Designing a minibinder for a nucleotidyl transferase domain

The target is a polymerase nucleotidyl transferase domain-containing protein from Natrialbaceae. Its site comprises a strand, a glutamate-bearing helix and nearby loops.

Target sequence: MRDTAPHGAAGSGPGTGGDADAADAFAERVRAEHGDAIRDLVVFGDAVRGDRDVHAEAEVLIVLEEEDEERERQLEALAETVGAEYGVVFSPYVLPADRVEKREEHPLLQRAFAEGRSYV

Starting binder, 63 residues: SDPELDAKFARQRQRSYVISVVYERLNGGGDEAAFRAVVDIVRADPELASRLPPKMAELIRRN

Every structure and binding outcome here comes from computation, not experiment. Each variant is built from and compared with the template, the best design so far. Edited residues are always the binder's, and the residues they touch are the target's.

1. Binder Leu5 rests against target Leu95, Arg103 and His106, while binder Arg51 pairs with Glu76 beside like-charged Arg73. Which way does affinity move with valine in place of Leu5 and leucine in place of Arg51? Prediction: Downward. Val5 reaches only Leu95, and Leu51 meets Ala77. Shorter reach and the lost salt bridge may both matter.

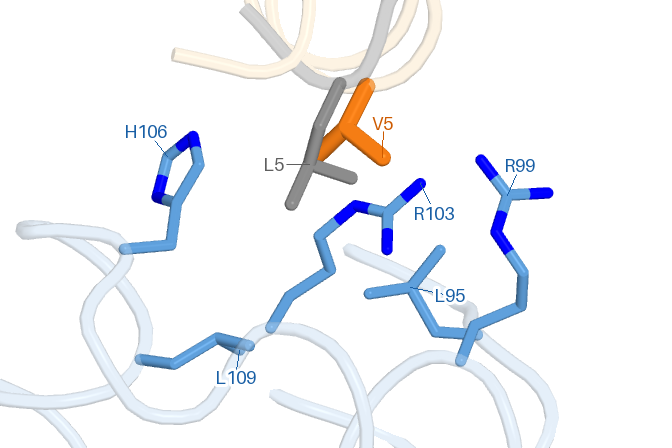
Valine (orange) in place of Leu5 (gray), with target Leu95, Arg103 and His106 (blue). Only one of the repeated predictions is pictured each time, with dashes for its possible hydrogen bonds; only those that persist from model to model count as bonds in the text.

2. Binder Phe9 nestles among target Tyr93, Leu95, His106 and Leu108; binder Arg15 grazes Glu76 and Pro92, and Ser50 grazes Arg73. What happens to binding with tyrosine in place of Phe9, lysine in place of Arg15 and valine in place of Ser50? Prediction: It likely goes down. Lys15 pairs with Glu80, but Val50 makes no lasting contact and Tyr9 loses Leu95 and His106. The added hydroxyl may suit this largely nonpolar patch poorly.

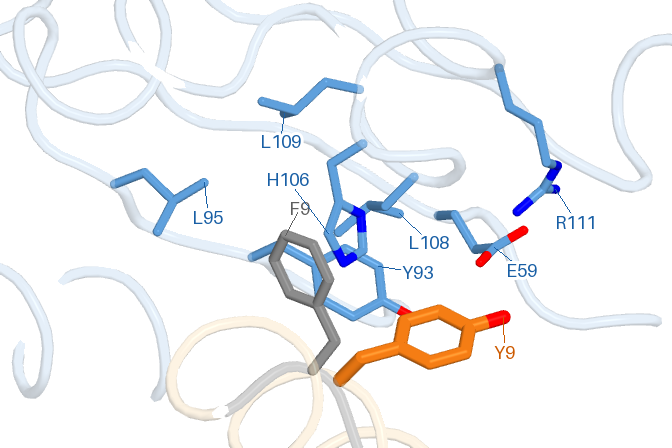
Tyrosine in place of Phe9, with target Tyr93, Leu95, His106 and Leu108.

3. Binder Ser16 hydrogen-bonds to target Ser91, and Arg15 and Arg51 lie by target Glu76. Would methionine in place of Ser16, with histidine in place of both arginines, be worth keeping? Prediction: No, binding declines sharply. No reliable complex emerges, so lost polar pairing is only a possible cause.

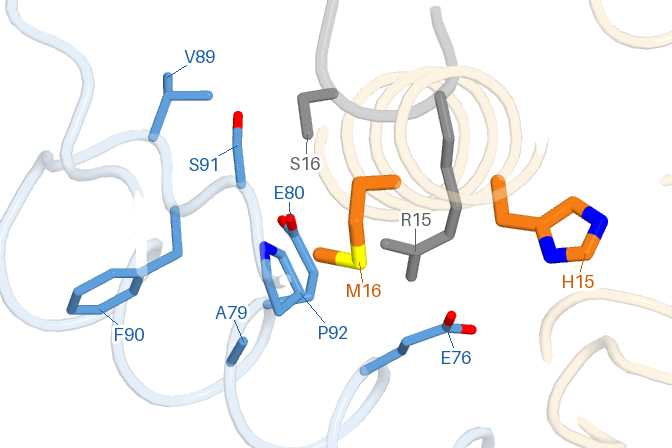
Methionine in place of Ser16 and histidine in place of Arg15, with target Glu76 and Ser91.

4. Phe9 occupies the target's Tyr93 patch, and Ser50 skims Arg73. Is affinity gained or lost with histidine in place of Phe9 and alanine in place of Ser50? Prediction: Likely lost, by a wide margin. The binder's placement becomes uncertain; a smaller, more polar ring may cover the target leucines poorly.

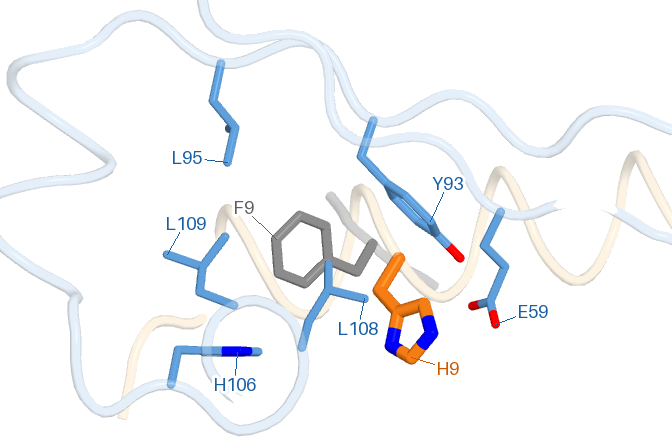
Histidine in place of Phe9, with target Tyr93, Leu95 and Leu108.

5. Binder Phe9 and Gln12 both touch target Tyr93. Which way does affinity move with arginine in place of each? Prediction: Steeply downward. No dependable binding arrangement remains, perhaps because these charges are costly to bury.

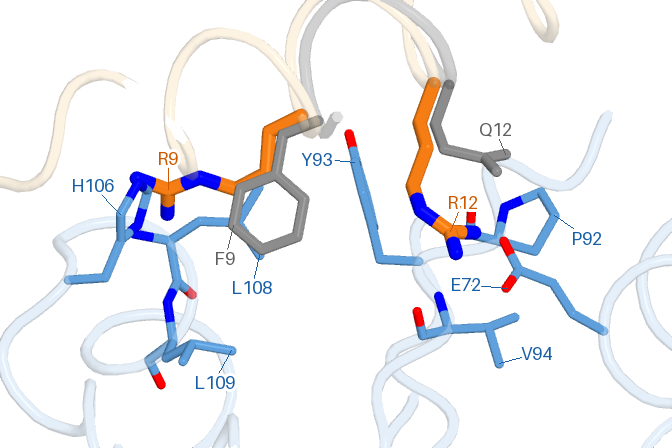
Arginine in place of Phe9 and Gln12, overlaid on the template's pose, with target Tyr93 and Leu108.

6. Binder Arg13, like Phe9, leans on target Tyr93. What happens to binding with tyrosine in place of both? Prediction: It likely goes far down. The binder cannot be placed with confidence, suggesting that aromatic rings alone do not satisfy this patch.

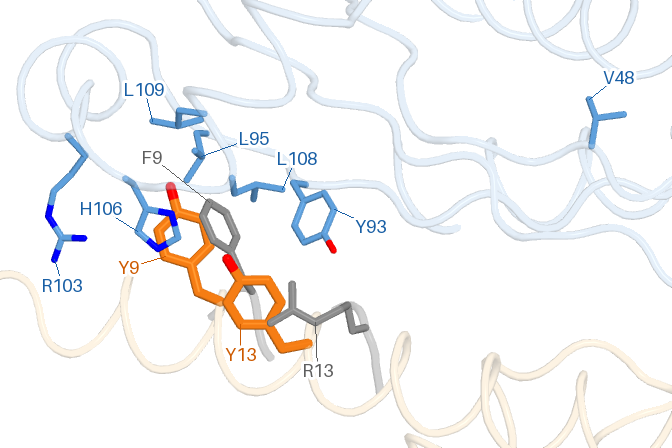
Tyrosine in place of Phe9 and Arg13, with target Tyr93 and Leu108.

7. Phe9 covers target Leu95 and Leu108; Arg15 brushes target Glu76, and Arg51 pairs with it. Would asparagine in place of Phe9 and Arg51, with lysine in place of Arg15, be worth keeping? Prediction: No, binding declines greatly. The new contacts are uncertain, but removing both a nonpolar ring and a salt bridge is plausibly costly.

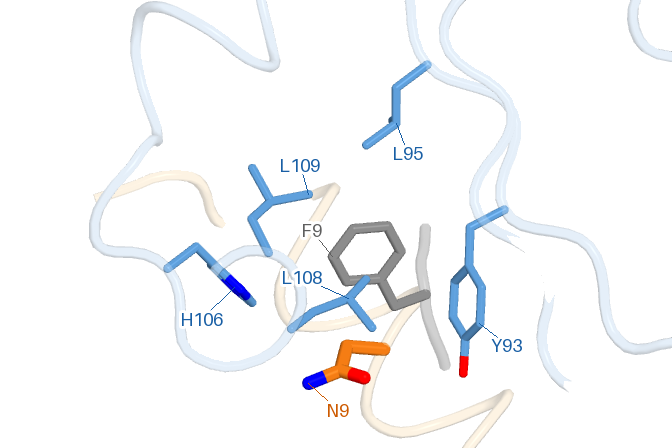
Asparagine in place of Phe9, with target Tyr93, Leu95 and Leu108.

8. Arg13 touches target Tyr93, and Arg15 skims Glu76 and Pro92. Is affinity gained or lost with glutamate in place of Arg13 and glutamine in place of Arg15? Prediction: Likely lost. Glu13 retains Tyr93, and Gln15 grazes Glu80. A more negative binder may suit this acidic surface less well.

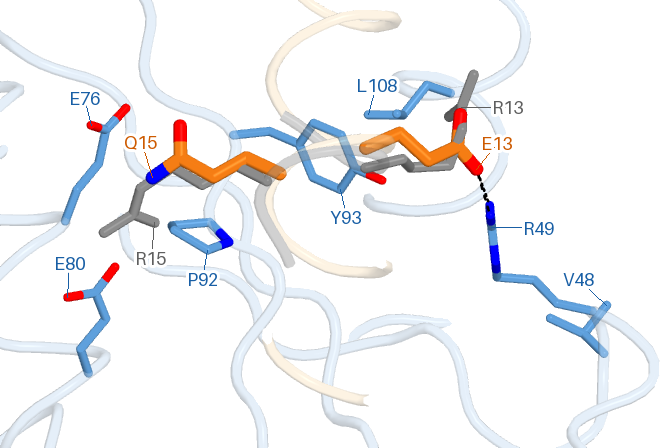
Glutamate in place of Arg13 and glutamine in place of Arg15, with target Glu76, Glu80 and Tyr93.

9. Binder Asp2 brushes Arg103, Tyr23 hydrogen-bonds to the Ala84 backbone, and Met56 grazes Glu80. Which way does affinity move with glutamate in place of Asp2, valine in place of Tyr23 and lysine in place of Met56? Prediction: It stays about level. Lys56 pairs with Glu80, Val23 meets target His55, and Glu2 approaches like-charged Glu105. Gains and losses may cancel, and the template stays.

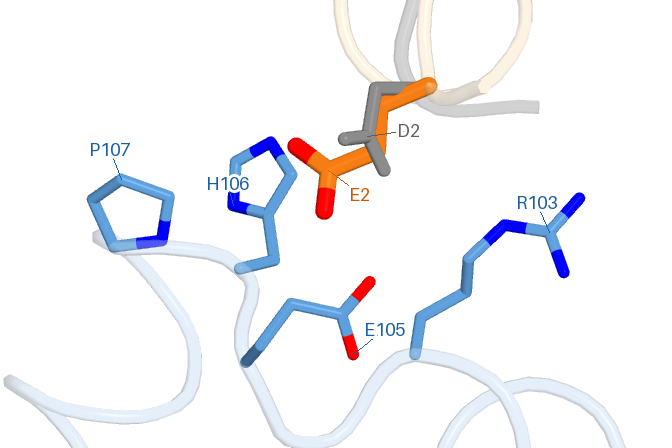
Glutamate in place of Asp2, with target Arg103 and Glu105.

10. Arg15 lightly touches target Glu76, as Ile19 does Val89. What happens to binding with lysine in place of Arg15 and asparagine in place of Ile19? Prediction: It likely goes down. Lys15 forms a salt bridge with Glu76, but Asn19 loses touch with the target, hinting that Val89 prefers a nonpolar neighbor.

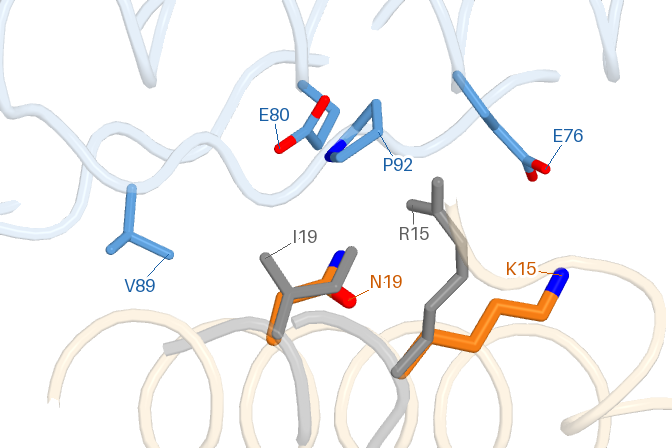
Lysine in place of Arg15 and asparagine in place of Ile19, with target Glu76 and Val89.

11. Binder Gln14 and Leu26 have no consistent target partners. Would leucine in place of Gln14 and alanine in place of Leu26 be worth keeping? Prediction: Yes, binding improves. Neither new residue engages the target, and packing on target Val89 and Ala84 thins elsewhere, so contacts do not explain the gain. Both edits enter the template.

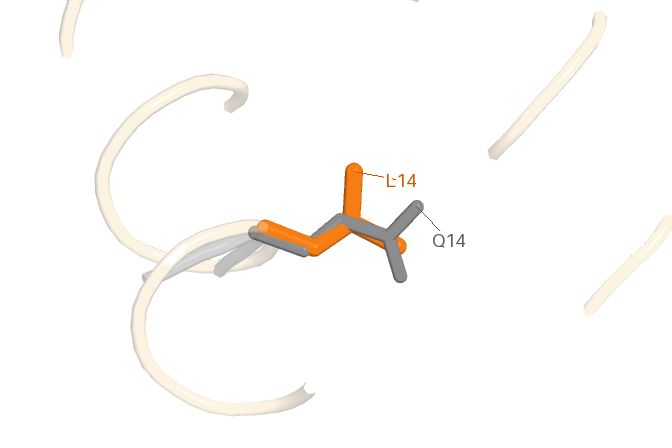
Leucine in place of Gln14, with no target residue close enough to draw.

12. Ile19 now rests on target Val89; binder Gly30 and Arg43 lack steady partners. Is affinity gained or lost with phenylalanine in place of Ile19, alanine in place of Gly30 and lysine in place of Arg43? Prediction: Likely lost. Phe19 reaches Glu80 and Val89, but binder Pro53 leaves Glu80, possibly offsetting the new contact.

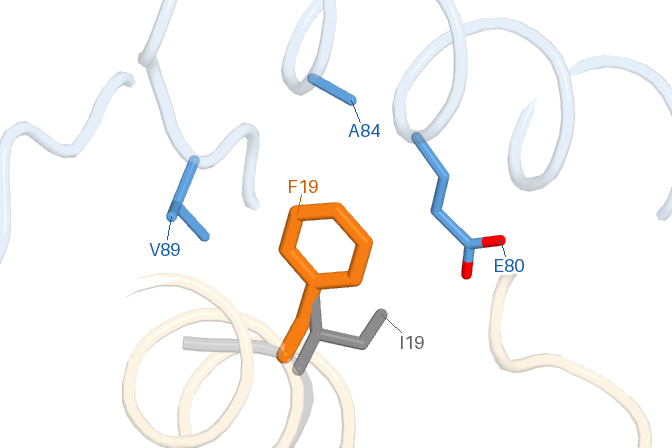
Phenylalanine in place of Ile19, with target Glu80, Ala84 and Val89.

13. Ile19 touches target Val89, while binder Arg25 and Arg43 make no regular contact. Which way does affinity move with phenylalanine in place of Ile19, tyrosine in place of Arg25 and lysine in place of Arg43? Prediction: Downward. Phe19 meets only Val89. Salt bridges appear elsewhere, so the contacts leave the decline unexplained.

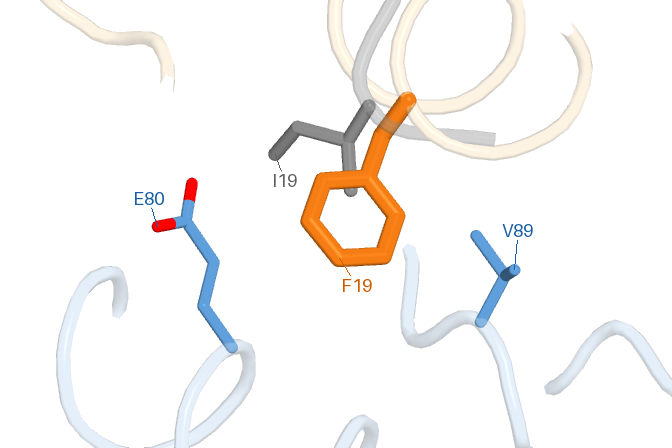
Phenylalanine in place of Ile19, with target Glu80 and Val89.

14. Of binder Ile19 and Gly30, only the first holds a target residue, Val89. What happens to binding with just phenylalanine in place of Ile19 and alanine in place of Gly30? Prediction: It likely goes down. The ring merely grazes Val89, suggesting that it is poorly seated.

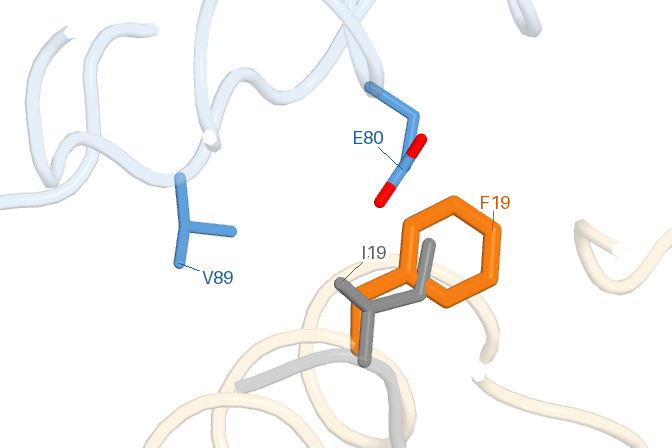
Phenylalanine in place of Ile19, near target Glu80 and Val89.

15. Ile19 lies against target Val89; Ile41 and Val42, in the binder's second helix, have no lasting target contact. Would phenylalanine in place of Ile19, leucine in place of Ile41 and alanine in place of Val42 be worth keeping? Prediction: Yes, binding improves greatly. Phe19 spans target Glu80, Gly83, Ala84 and Val89, where small glycine and alanine leave room for a ring. Binder Lys8 gains a hydrogen bond to the Val94 backbone, and Arg15 pairs with Glu76. The second-helix edits may help seat the ring, though no edit is isolated. All three enter the template.

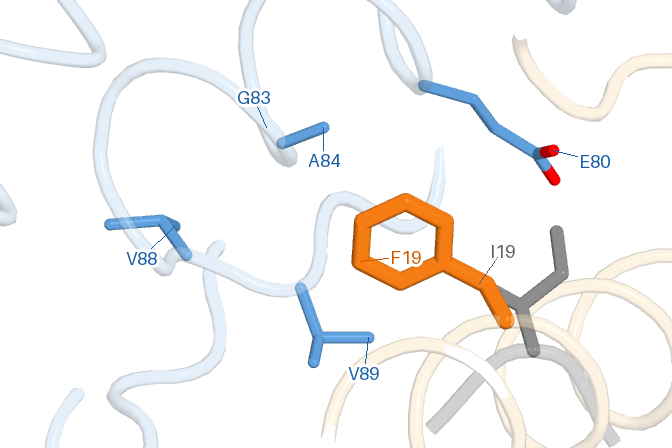
Phenylalanine in place of Ile19, with target Glu80, Gly83, Ala84 and Val89.

16. Phe19 bridges the target's helix and strand, and Ser20 skims Val89. Is affinity gained or lost with isoleucine in place of Phe19 and alanine in place of Ser20? Prediction: Likely lost, heavily. Ala20 meets target His55 and Val89, but Ile19 only brushes Glu80 and Val89, probably lacking the ring's reach.

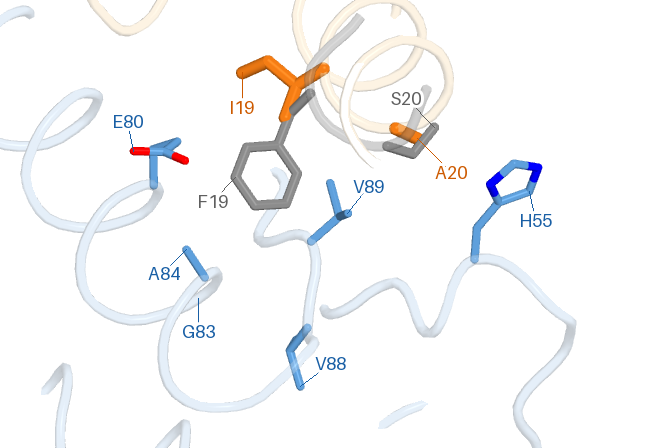
Isoleucine in place of Phe19 and alanine in place of Ser20, with target His55, Glu80 and Val89.

17. Phe19 covers target Gly83 and its neighbors; binder Leu41 has no steady partner. Which way does affinity move with leucine in place of Phe19 and isoleucine in place of Leu41? Prediction: Sharply downward. Leu19 scarcely reaches Glu80, and binder Lys8 and Gln12 lose strand contacts. Nonpolar character alone seems insufficient at position 19.

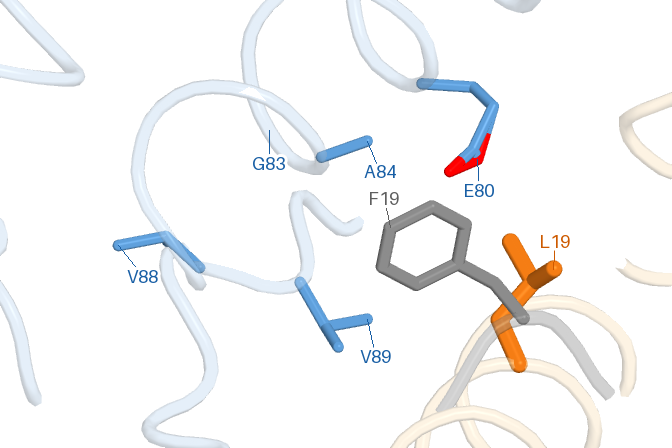
Leucine in place of Phe19, with target Glu80, Gly83 and Ala84.

18. Binder Asp2 pairs with target Arg99 and Arg103, Phe19 covers the Gly83 patch, and Arg51 pairs with Glu76. What happens to binding with leucine in place of Asp2, valine in place of Phe19 and phenylalanine in place of Arg51? Prediction: It likely goes far down. Leu2 and Phe51 still touch the target but cannot form salt bridges, and Val19 misses Gly83 and Ala84. Each loss may contribute.

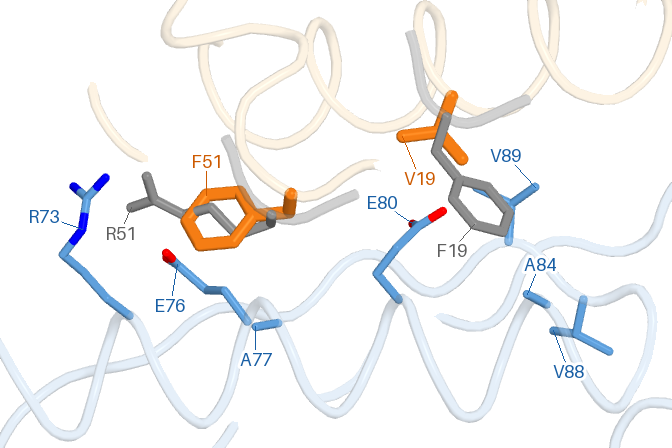
Phenylalanine in place of Arg51 and valine in place of Phe19, with target Glu76, Glu80 and Val89.

Variant 15 has the best predicted binding, far ahead of the start, and carries Leu14, Phe19, Ala26, Leu41 and Ala42.

Final binder: SDPELDAKFARQRLRSYVFSVVYERANGGGDEAAFRAVVDLARADPELASRLPPKMAELIRRN

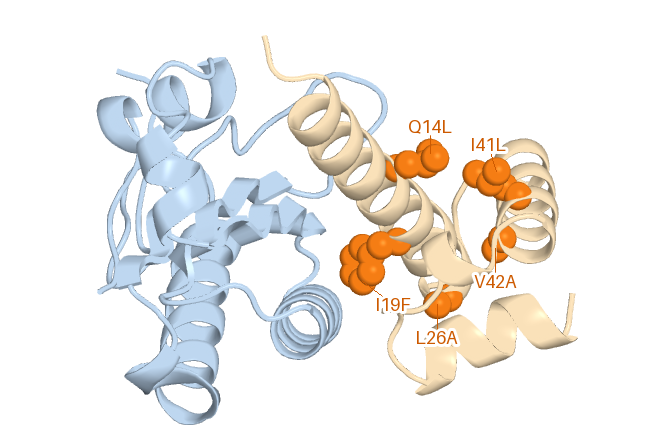
The final complex, with the target pale blue, the binder pale orange and changed side chains as orange spheres.

The predictions favor two phenylalanines on the binder's first helix: Phe9 among target Tyr93, Leu95, His106 and Leu108, flanked by binder Leu5, and Phe19 over target Gly83, Ala84 and Val89. Phe19 comes out ahead only alongside binder Leu41 and Ala42, so positions outside the interface appear to matter too.

Around the rings, the favored design matches charges: binder Asp2 with target Arg99 and Arg103, Lys8 with target Glu72, and Arg15 and Arg51 with target Glu76. Binder Gln12 and Ser16 line the target strand. The predictions disfavor variants with polar or charged groups at position 9, smaller aliphatic side chains in place of a seated Phe19, or no positive charge at position 51, although each was tested only alongside other edits.